# Shaping a minibinder for a YybH family protein

A proline sits on a helix of the YybH family protein from Salegentibacter, offering a small nonpolar surface among charged neighbors. This protein is our target, and we start from a 92-residue minibinder. All structures and binding effects described here are computed; none are measured.

Target sequence: MKNSISLLMFILLISLSVHSQTAPANSANVEDVIHERTQMMVQKINDGDHKSFASFFAEDATMKLTGTEAFTGREAIAEAHRPMTENGMQIEIESDEIFYNEDFVTETGSYKIFTADGEQVDYGDFMTLWKNIDGNWQIYRDVISSSGK

Starting binder: DEEVEELIEEAEELIKEIKKELKKISAKSHSRQIRLAWKVVRMYERSVERAAKDSDTSKAYLKFLRRMLKRILNVVENNPDDDDINVSPLFF

Predicted complex (target, then binder):
């Protein structure tokens, strides 16, 4: 009788572990996570916190802007946004497409940049490659293309 | 630090040159693009002023400011038509 109860509880625990371990994230779940992280990141830049903004990037991330060499690493990416955050500029991001494959997500979308008093000074498009590092989605490669005139 | 001081002086010189060119363009036109270009240049001017007062200013940040200011100067010098000036705070 004791062995039968212990065996049933053991089988149940194994089943839960196996099911939990083999149930991969679906694209809808990952899309919601990426949209949430994008909006959290935008909030950090809009709050004037360029260092917290850069923490959404992987340690070895690159960010490529038009007309300059890429910025590599969190420190360079943070410093690149410091003039904007120190002057109260605001960013709006609109996500468009999410392409999920295993530990990578490609996000496409558009952005706008405003002065502190609300005047739009730039707009364009982006493509962001997210990487899942130990359960944390971080930006690994970011390409930003201005359409501003 | 001598390199920090040189980078700040260089950034200040670049701002003076940019303003000189924008004043020439502003004398001919009052377009929205020129007004926005002045806002971006003044943003970088304030960033250089803050960096000059900050005893902990990094060389990496000052080199970034110099790179952006050089890019702005190139755009302003090579686009005398105000309709073609594109001065973005994120890139140039």
């Amino acid at each position: 009788m004791k062995n039968s109860i212990s065996l049933l509880m053991f089988i149940l625990l194994i089943s839960l572990s196996v099911h939990s371990q083999t149930a991969p994230a679906n694209s809808a779940n990952v899309e919601d996570v990426i949209h949430e992280r994008t909006q959290m990141m935008v909030q950090k830049i809009n709050d004037g916190d360029h260092k917290s903004f850069a923490s959404f990037f992987a340690e070895d991330a690159t960010m490529k802007l038009t007309g300059t060499e890429a910025f590599t690493g969190r420190e360079a990416i943070a410093e690149a946004h410091r003039p904007m955050t120190e002057n109260g500029m605001q960013i709006e991001i609109e996500s468009d497409e999410i392409f999920y494959n295993e530990d990578f997500v490609t996000e496409t979308g558009s952005y706008k940049i405003f002065t502190a008093d609300g005047e739009q000074v730039d707009y364009g498009d982006f493509m962001t490659l997210w990487k899942n590092i130990d359960g944390n989605w971080q930006i690994y490669r970011d390409v930003i293309s201005s359409s501003g005139k | 630090d001598e390199e920090v001081e040189e980078l700040i002086e260089e950034a200040e010189e670049l701002i003076k040159e940019i303003k000189k060119e924008l004043k020439k363009i502003s004398a001919k036109s009052h377009s929205r693009q020129i007004r926005l270009a002045w806002k971006v240049v003044r943003m970088y001017e304030r960033s250089v002023e803050r960096a000059a007062k900050d005893s902990d200013t990094s060389k990496a940040y000052l080199k970034f400011l110099r790179r952006m200011l050089k890019r702005i100067l190139n755009v302003v010098e090579n686009n005398p038509d105000d309709d073609d000036i594109n001065v973005s705070p994120l890139f140039f």

The binder's second and third helices meet that proline, target Pro83, while its short fourth helix lies near target Val121 and Asp122. Each round makes replacements in the binder, starting from the best design so far, and only improvements are carried forward.

## The acidic edge and the proline patch

Round 1. With Arg35→Glu + Ser58→Thr, predicted binding comes out weaker than for the starting design. Binder Arg35, on helix 2, forms a salt bridge with target Glu119, whereas neither new residue holds a steady contact, and the pose shifts. Putting an acid opposite an acid is the likely cost, though the loop replacement at 58 may contribute.

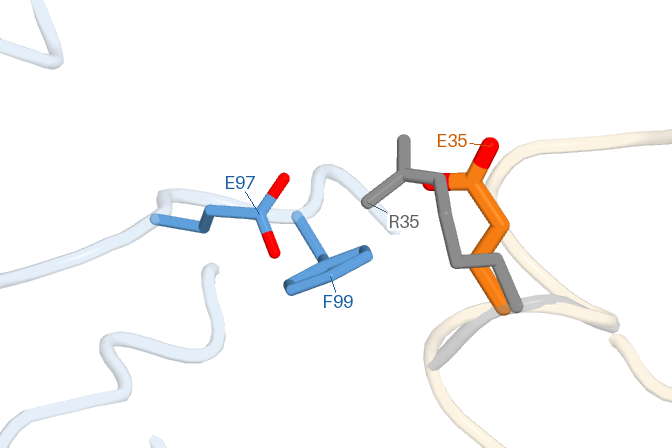
Arg35→Glu, with the old binder laid onto the new pose, the old side chain gray, the new one orange, and target Glu97 and Phe99 blue. The close-ups each come from a single predicted structure, whose polar contacts are dashed; the discussion ignores those that don't recur across predictions.

Round 2. In terms of predicted binding, Met43→Tyr + Tyr61→Lys is a large step backward. Binder Met43 lies against target Pro83, Asn87 and Met89, and binder Tyr61 against target Glu79, Arg82 and Pro83. The variant cannot be placed reliably, so we can only suspect that disturbing both neighbors of the proline unseats it.

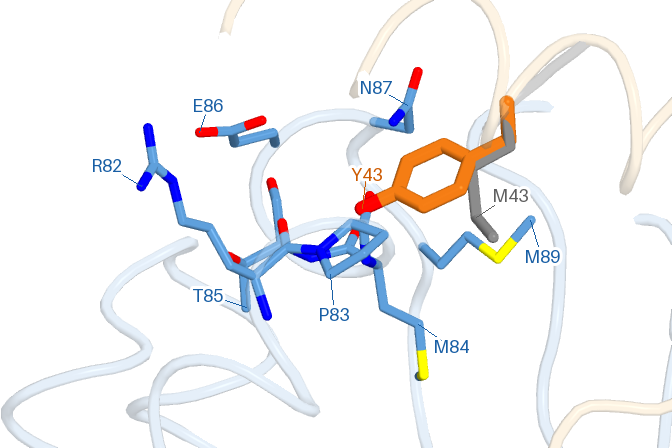
Met43→Tyr, with the variant laid onto the earlier design's pose, near target Pro83, Asn87 and Met89.

Round 3. The binder receives Leu36→Asn + Tyr61→Asp, and its computed affinity drops sharply. Asn36 keeps leucine's contact with target Val121 but loses Glu119. Asp61 forms a salt bridge with target Arg82, yet leaves Pro83 and sits close to the negative Glu79. The new bridge probably cannot repay the repulsion and lost packing.

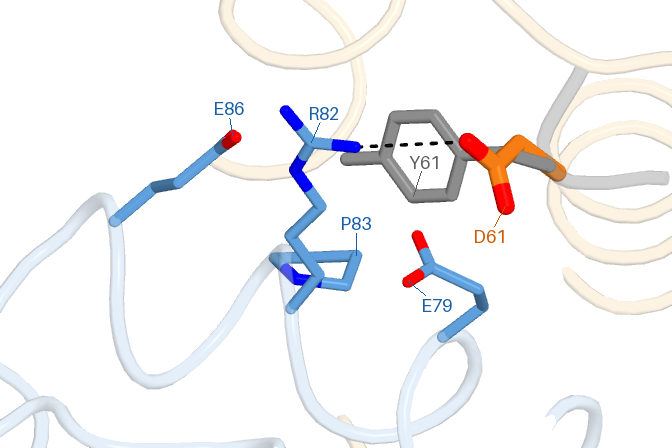
Tyr61→Asp beside target Glu79, Arg82, Pro83 and Glu86.

Round 4. Once Leu36→Glu + Tyr61→Trp is made, the modelled interaction is severely undermined. No trustworthy pose emerges. Glu36 brings a negative charge to where leucine touched target Glu119, and tryptophan may be too bulky for the tyrosine's place, but both explanations are conjecture.

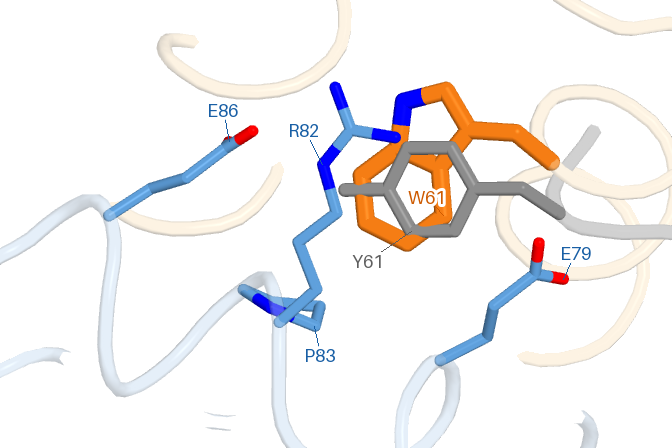
Tyr61→Trp with target Glu79, Arg82, Pro83 and Glu86.

## The short helix and the face of helix 3

Round 5. With Gln33→Phe + Leu90→Ala, predicted binding is weaker than for the best design so far, still the starting one. Phe33 gives up glutamine's contact with target Lys149. On helix 4, Leu90 rests on target Met84 and Ile113, while the much smaller alanine only grazes Leu65 and Asp122. Either loss of packing could explain the result.

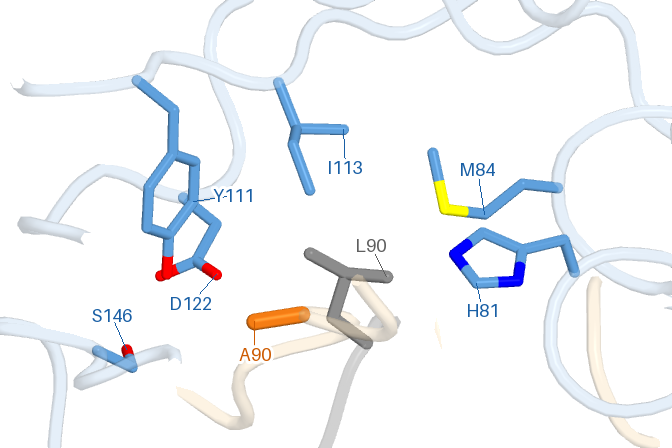
Leu90→Ala among target His81, Met84, Ile113 and Asp122.

Round 6. For predicted binding, Ala60→Leu + Phe64→Leu is an improvement over the best design so far. Both positions lie on helix 3. Ala60 has no lasting contact, but leucine reaches target Glu75 and Glu79, whose side chains offer nonpolar carbon beneath their charged tips. Leu64 keeps phenylalanine's contacts with target Phe71 and Glu79, and trades Ala80 and Pro83 for Ala76.

Elsewhere, binder Phe92 gains target Ile144, while binder Leu90 leaves target Met84 and Ile113. Packing spread along the target helix may explain the gain, though neither leucine can be credited alone. Both are carried forward.

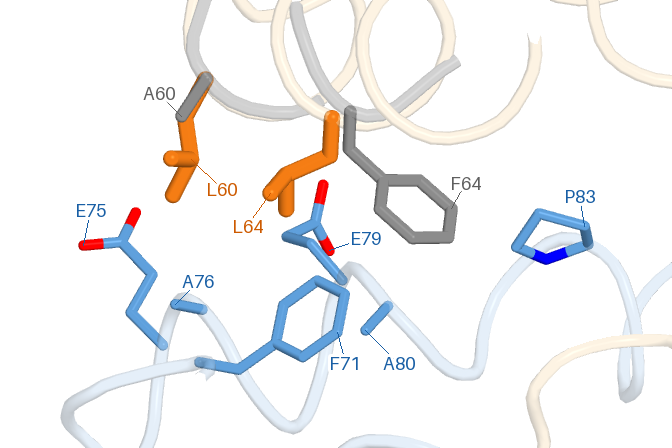
Ala60→Leu + Phe64→Leu facing target Phe71, Glu75, Ala76 and Glu79.

## Around the target helix and its neighboring loops

Round 7. The variant Gln33→Tyr + Tyr44→Glu has much lower computed affinity than the new best design. Tyr33 still leans on target Lys149. Binder Tyr44 covers target Pro83, but glutamate scarcely reaches it, and binder Met43 loses the proline too. Aromatic rings pair well with proline, so uncovering this patch is a plausible cause.

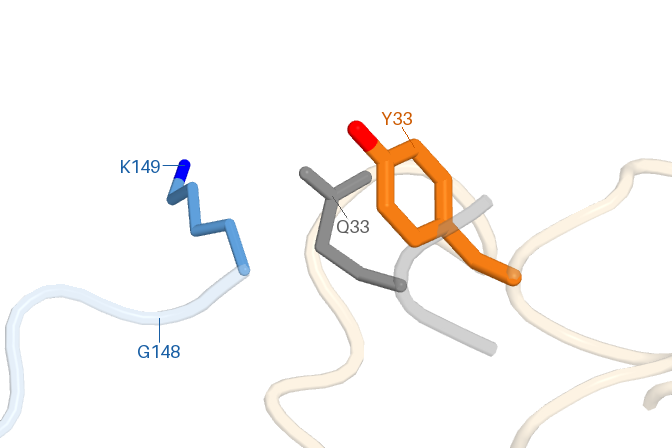
Gln33→Tyr next to target Gly148 and Lys149.

Round 8. Once Tyr61→Met + Arg67→Ile is made, the predicted interaction is greatly weakened. Met61 touches the same target residues as tyrosine, though without a rigid ring. On helix 3, Arg67 hydrogen-bonds to target Thr68, forms a salt bridge with Glu69 and lies against Phe71; isoleucine merely rests on Thr68. The lost polar bonds, the lost ring or both may be responsible.

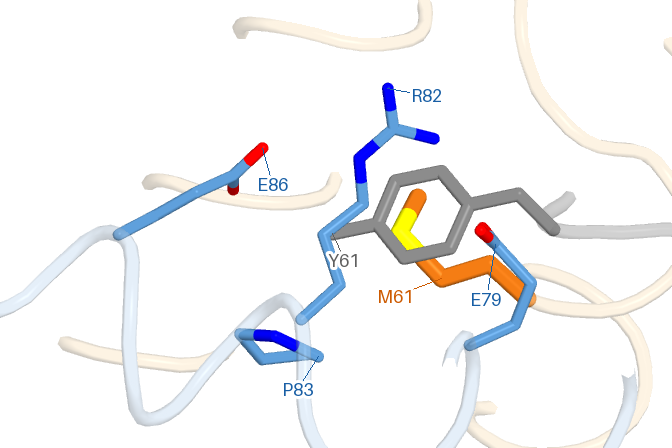
Tyr61→Met against target Glu79, Arg82 and Pro83.

Round 9. With Lys39→Tyr + Ser47→Leu, modelled binding comes out weaker. Tyr39 exchanges a salt bridge with target Glu119 for packing against Thr115. Leu47 settles onto target Pro83 and Glu86, which serine only brushed, but binder Met43 loses target Pro83 and Met89. The added bulk on helix 2 seems to displace existing contacts.

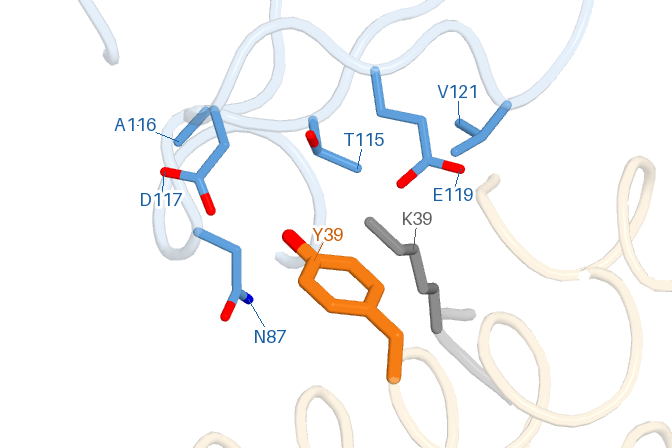
Lys39→Tyr near target Thr115, Asp117 and Glu119.

Round 10. In predicted binding, Arg50→Lys + Asn78→Glu is neither a clear gain nor a clear loss. Lys50 keeps arginine's packing and salt bridge with target Glu86, suggesting that either positive side chain serves. Binder position 78 has no stable target contact before or after. The bridge from binder Asp54 to target Arg82 disappears at no evident cost, and the pair is not kept.

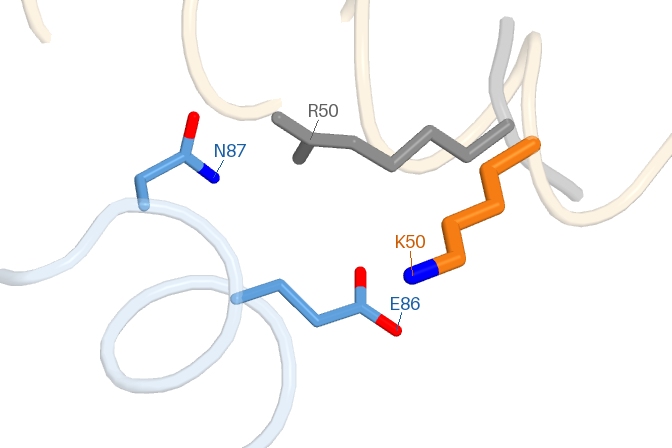
Arg50→Lys beside target Glu86 and Asn87.

Round 11. Placing Met43→Tyr + Tyr61→Thr on the binder lowers its expected affinity a great deal. Tyr43 retains target Asn87 and Met89 and adds a backbone hydrogen bond with Asn87. Thr61 hydrogen-bonds to target Glu79 but no longer reaches Arg82. Both positions let go of target Pro83, so the new hydrogen bonds appear to be poor compensation for nonpolar cover.

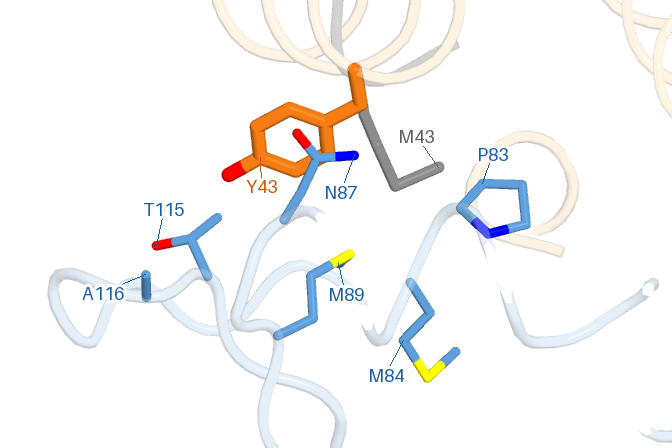
Met43→Tyr with target Pro83, Asn87 and Met89.

Round 12. Once Val40→Leu + Arg67→Lys is made, the predicted interaction is strengthened. Lys67 keeps the salt bridge with target Glu69 while shedding arginine's other contacts. Position 40, on helix 2, makes no steady target contact with either side chain.

Elsewhere, binder Lys39 gains a bridge to target Asp117, binder Arg71 a hydrogen bond to the backbone of target Gly67, and binder Pro89 a contact with target Thr66. Leucine may adjust the binder's internal packing, or lysine may let helix 3 settle differently. Both replacements join the best design so far.

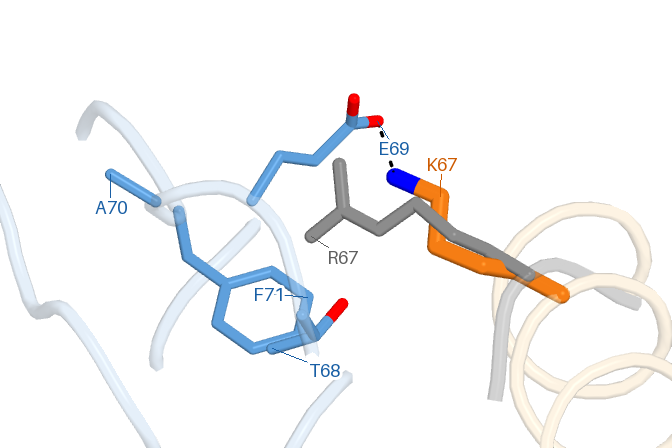
Arg67→Lys alongside target Thr68, Glu69 and Phe71.

## The binder's tail and the interface margins

Round 13. With Met68→Phe + Phe91→Val, computed binding is weaker than for the best design so far. Phe68, on helix 3, reaches target Phe71 and Ala80, where methionine had no lasting contact. On helix 4, Phe91 lies against target Met89 and Val121, whereas valine sits by Ala80, His81 and Met84. This relocation may cost more than the new packing returns.

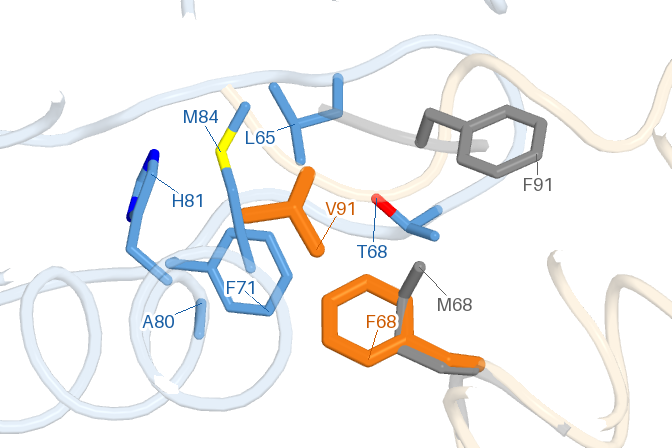
Met68→Phe + Phe91→Val, with the old binder laid onto the new pose, near target Phe71, Ala80, His81 and Met84.

Round 14. In terms of predicted binding, Tyr44→Met + Met68→Phe is a step backward. Phe68 again meets target Phe71 and Ala80, but Met44 only skims target Pro83, which tyrosine covered. Binder Phe91 also loses target Val121, and binder Phe92 loses target Met63. The cause could be the missing ring at 44 or crowding by the new one at 68.

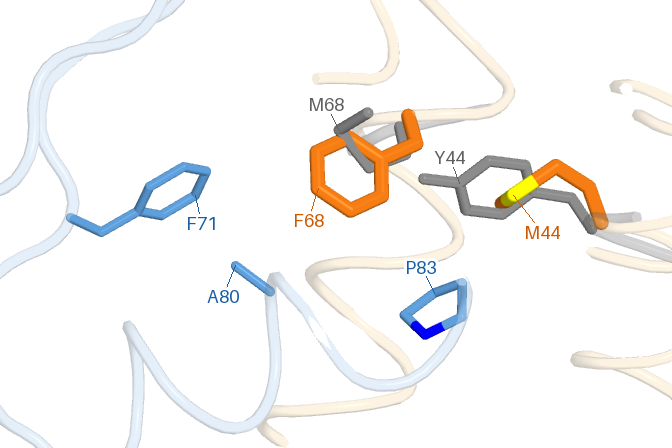
Tyr44→Met + Met68→Phe with target Phe71, Ala80 and Pro83.

Round 15. The variant Ile18→Ala + Ser58→Pro roughly matches the best design so far in computed affinity and is set aside. Position 18, on helix 1, does not engage the target in either form. Loop position 58 swaps a glancing touch on target Glu79 for one on Arg82. As in round 10, binder Asp54 loses its salt bridge without apparent penalty.

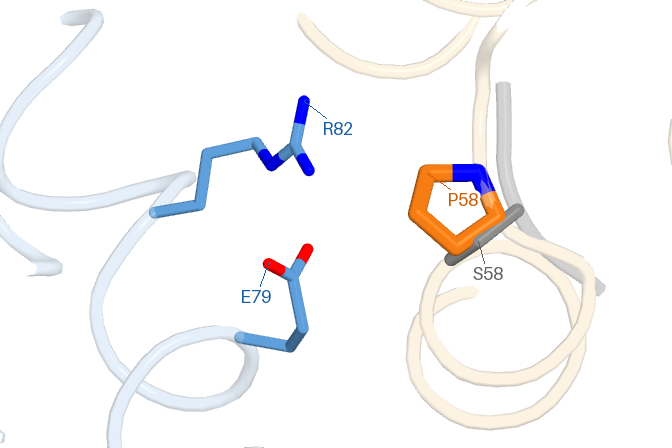
Ser58→Pro near target Glu79 and Arg82.

Round 16. Once Asn86→Val + Phe91→Trp is made, the modelled interaction is badly undermined. Binder Val86 stays against target Lys149 but lacks asparagine's hydrogen bond to the Gly148 backbone. Trp91 leaves target Met89 and Val121 for Thr68, and binder Ser88 loses its bond to the backbone of target Val121. Either replacement could be pulling the tail out of place.

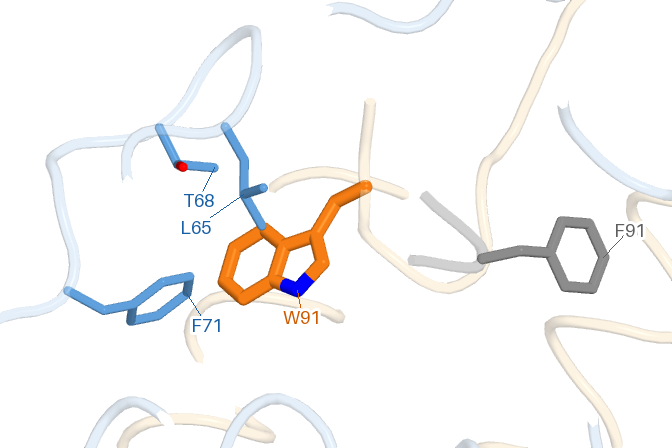
Phe91→Trp, with the old binder laid onto the new pose, near target Leu65, Thr68 and Phe71.

Round 17. With His30→Asn + Arg42→Asn, predicted binding comes out about equal to the best design so far, which stays unchanged. Neither loop position 30 nor helix 2 position 42 holds a target contact before or after, which probably explains the tolerance.

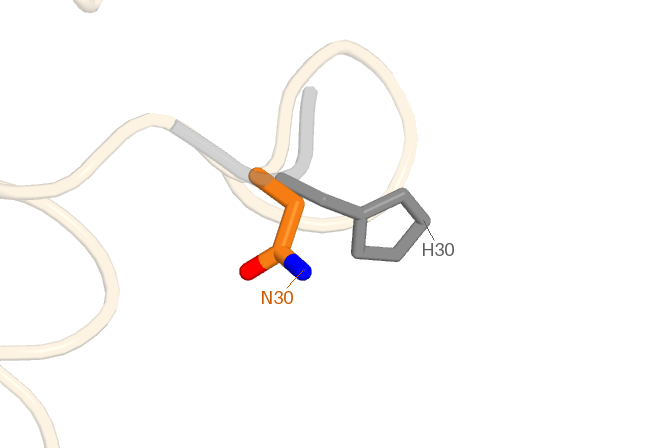
His30→Asn, with no target residue close enough to be drawn.

Round 18. For predicted binding, Gln33→Arg + Phe91→Val is a large step backward. Arg33 keeps the contact with target Lys149 and adds hydrogen bonds to the backbone there and at Gly148. Val91 trades target Met89 and Val121 for Ile113 and a backbone hydrogen bond with His81. Binder Lys39 and Arg71 lose the bonds they gained in round 12. A rearranged interface may again outweigh local gains.

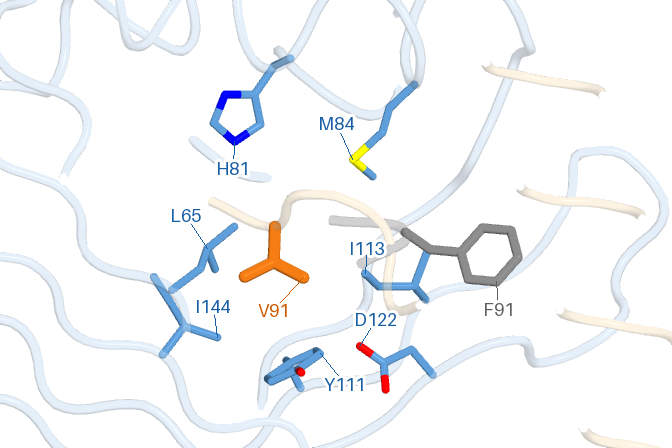
Phe91→Val, with the old binder laid onto the new pose, among target His81, Met84 and Ile113.

## The whole interface

The best design overall comes from round 12 and carries Val40→Leu + Ala60→Leu + Phe64→Leu + Arg67→Lys. It is predicted to bind far better than the starting design, and its interface is modelled with confidence.

Final binder: DEEVEELIEEAEELIKEIKKELKKISAKSHSRQIRLAWKLVRMYERSVERAAKDSDTSKLYLKLLRKMLKRILNVVENNPDDDDINVSPLFF

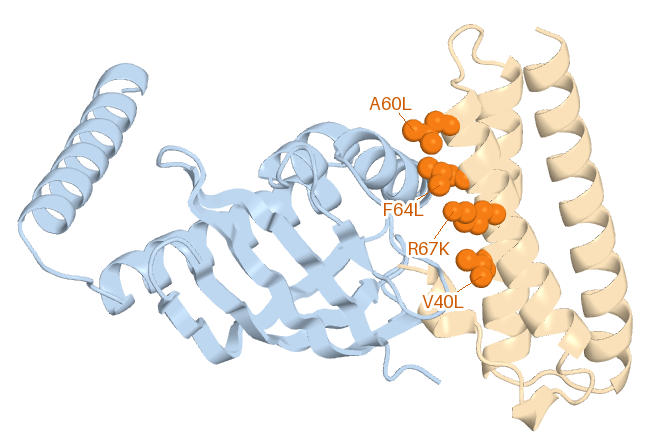
The final complex, with the target pale blue, the binder pale orange and the side chains that differ from the start as orange spheres.

Because the replacements come in pairs, preferences at single positions are inferences. At the center, the predictions favor nonpolar cover of the target helix: binder Tyr44 and Tyr61 on target Pro83, binder Met43 beside them on target Asn87 and Met89, and leucines at binder 60 and 64 along target Phe71, Glu75 and Glu79. In the tail, they favor binder Phe91 against target Met89 and Val121, with binder Phe92 in a largely hydrophobic pocket that includes target Met63, Tyr111 and Ile144.

Around the rim, the predictions favor positive side chains facing the target's acids: binder Arg35 and Lys39 toward target Glu119, with the lysine also reaching Asp117; arginine or lysine at binder 50 toward target Glu86; and binder Lys67 toward target Glu69.

They argue against removing those charges, placing acids at binder 36, 44 or 61, exchanging either central tyrosine, or making binder Phe91 smaller or larger. Bulkier residues at binder 33, 43, 47 and 68 also appear only in variants predicted to bind more weakly, even when they add contacts. Overall, the predictions favor extending the packing while the central tyrosines and the charged rim stay in place.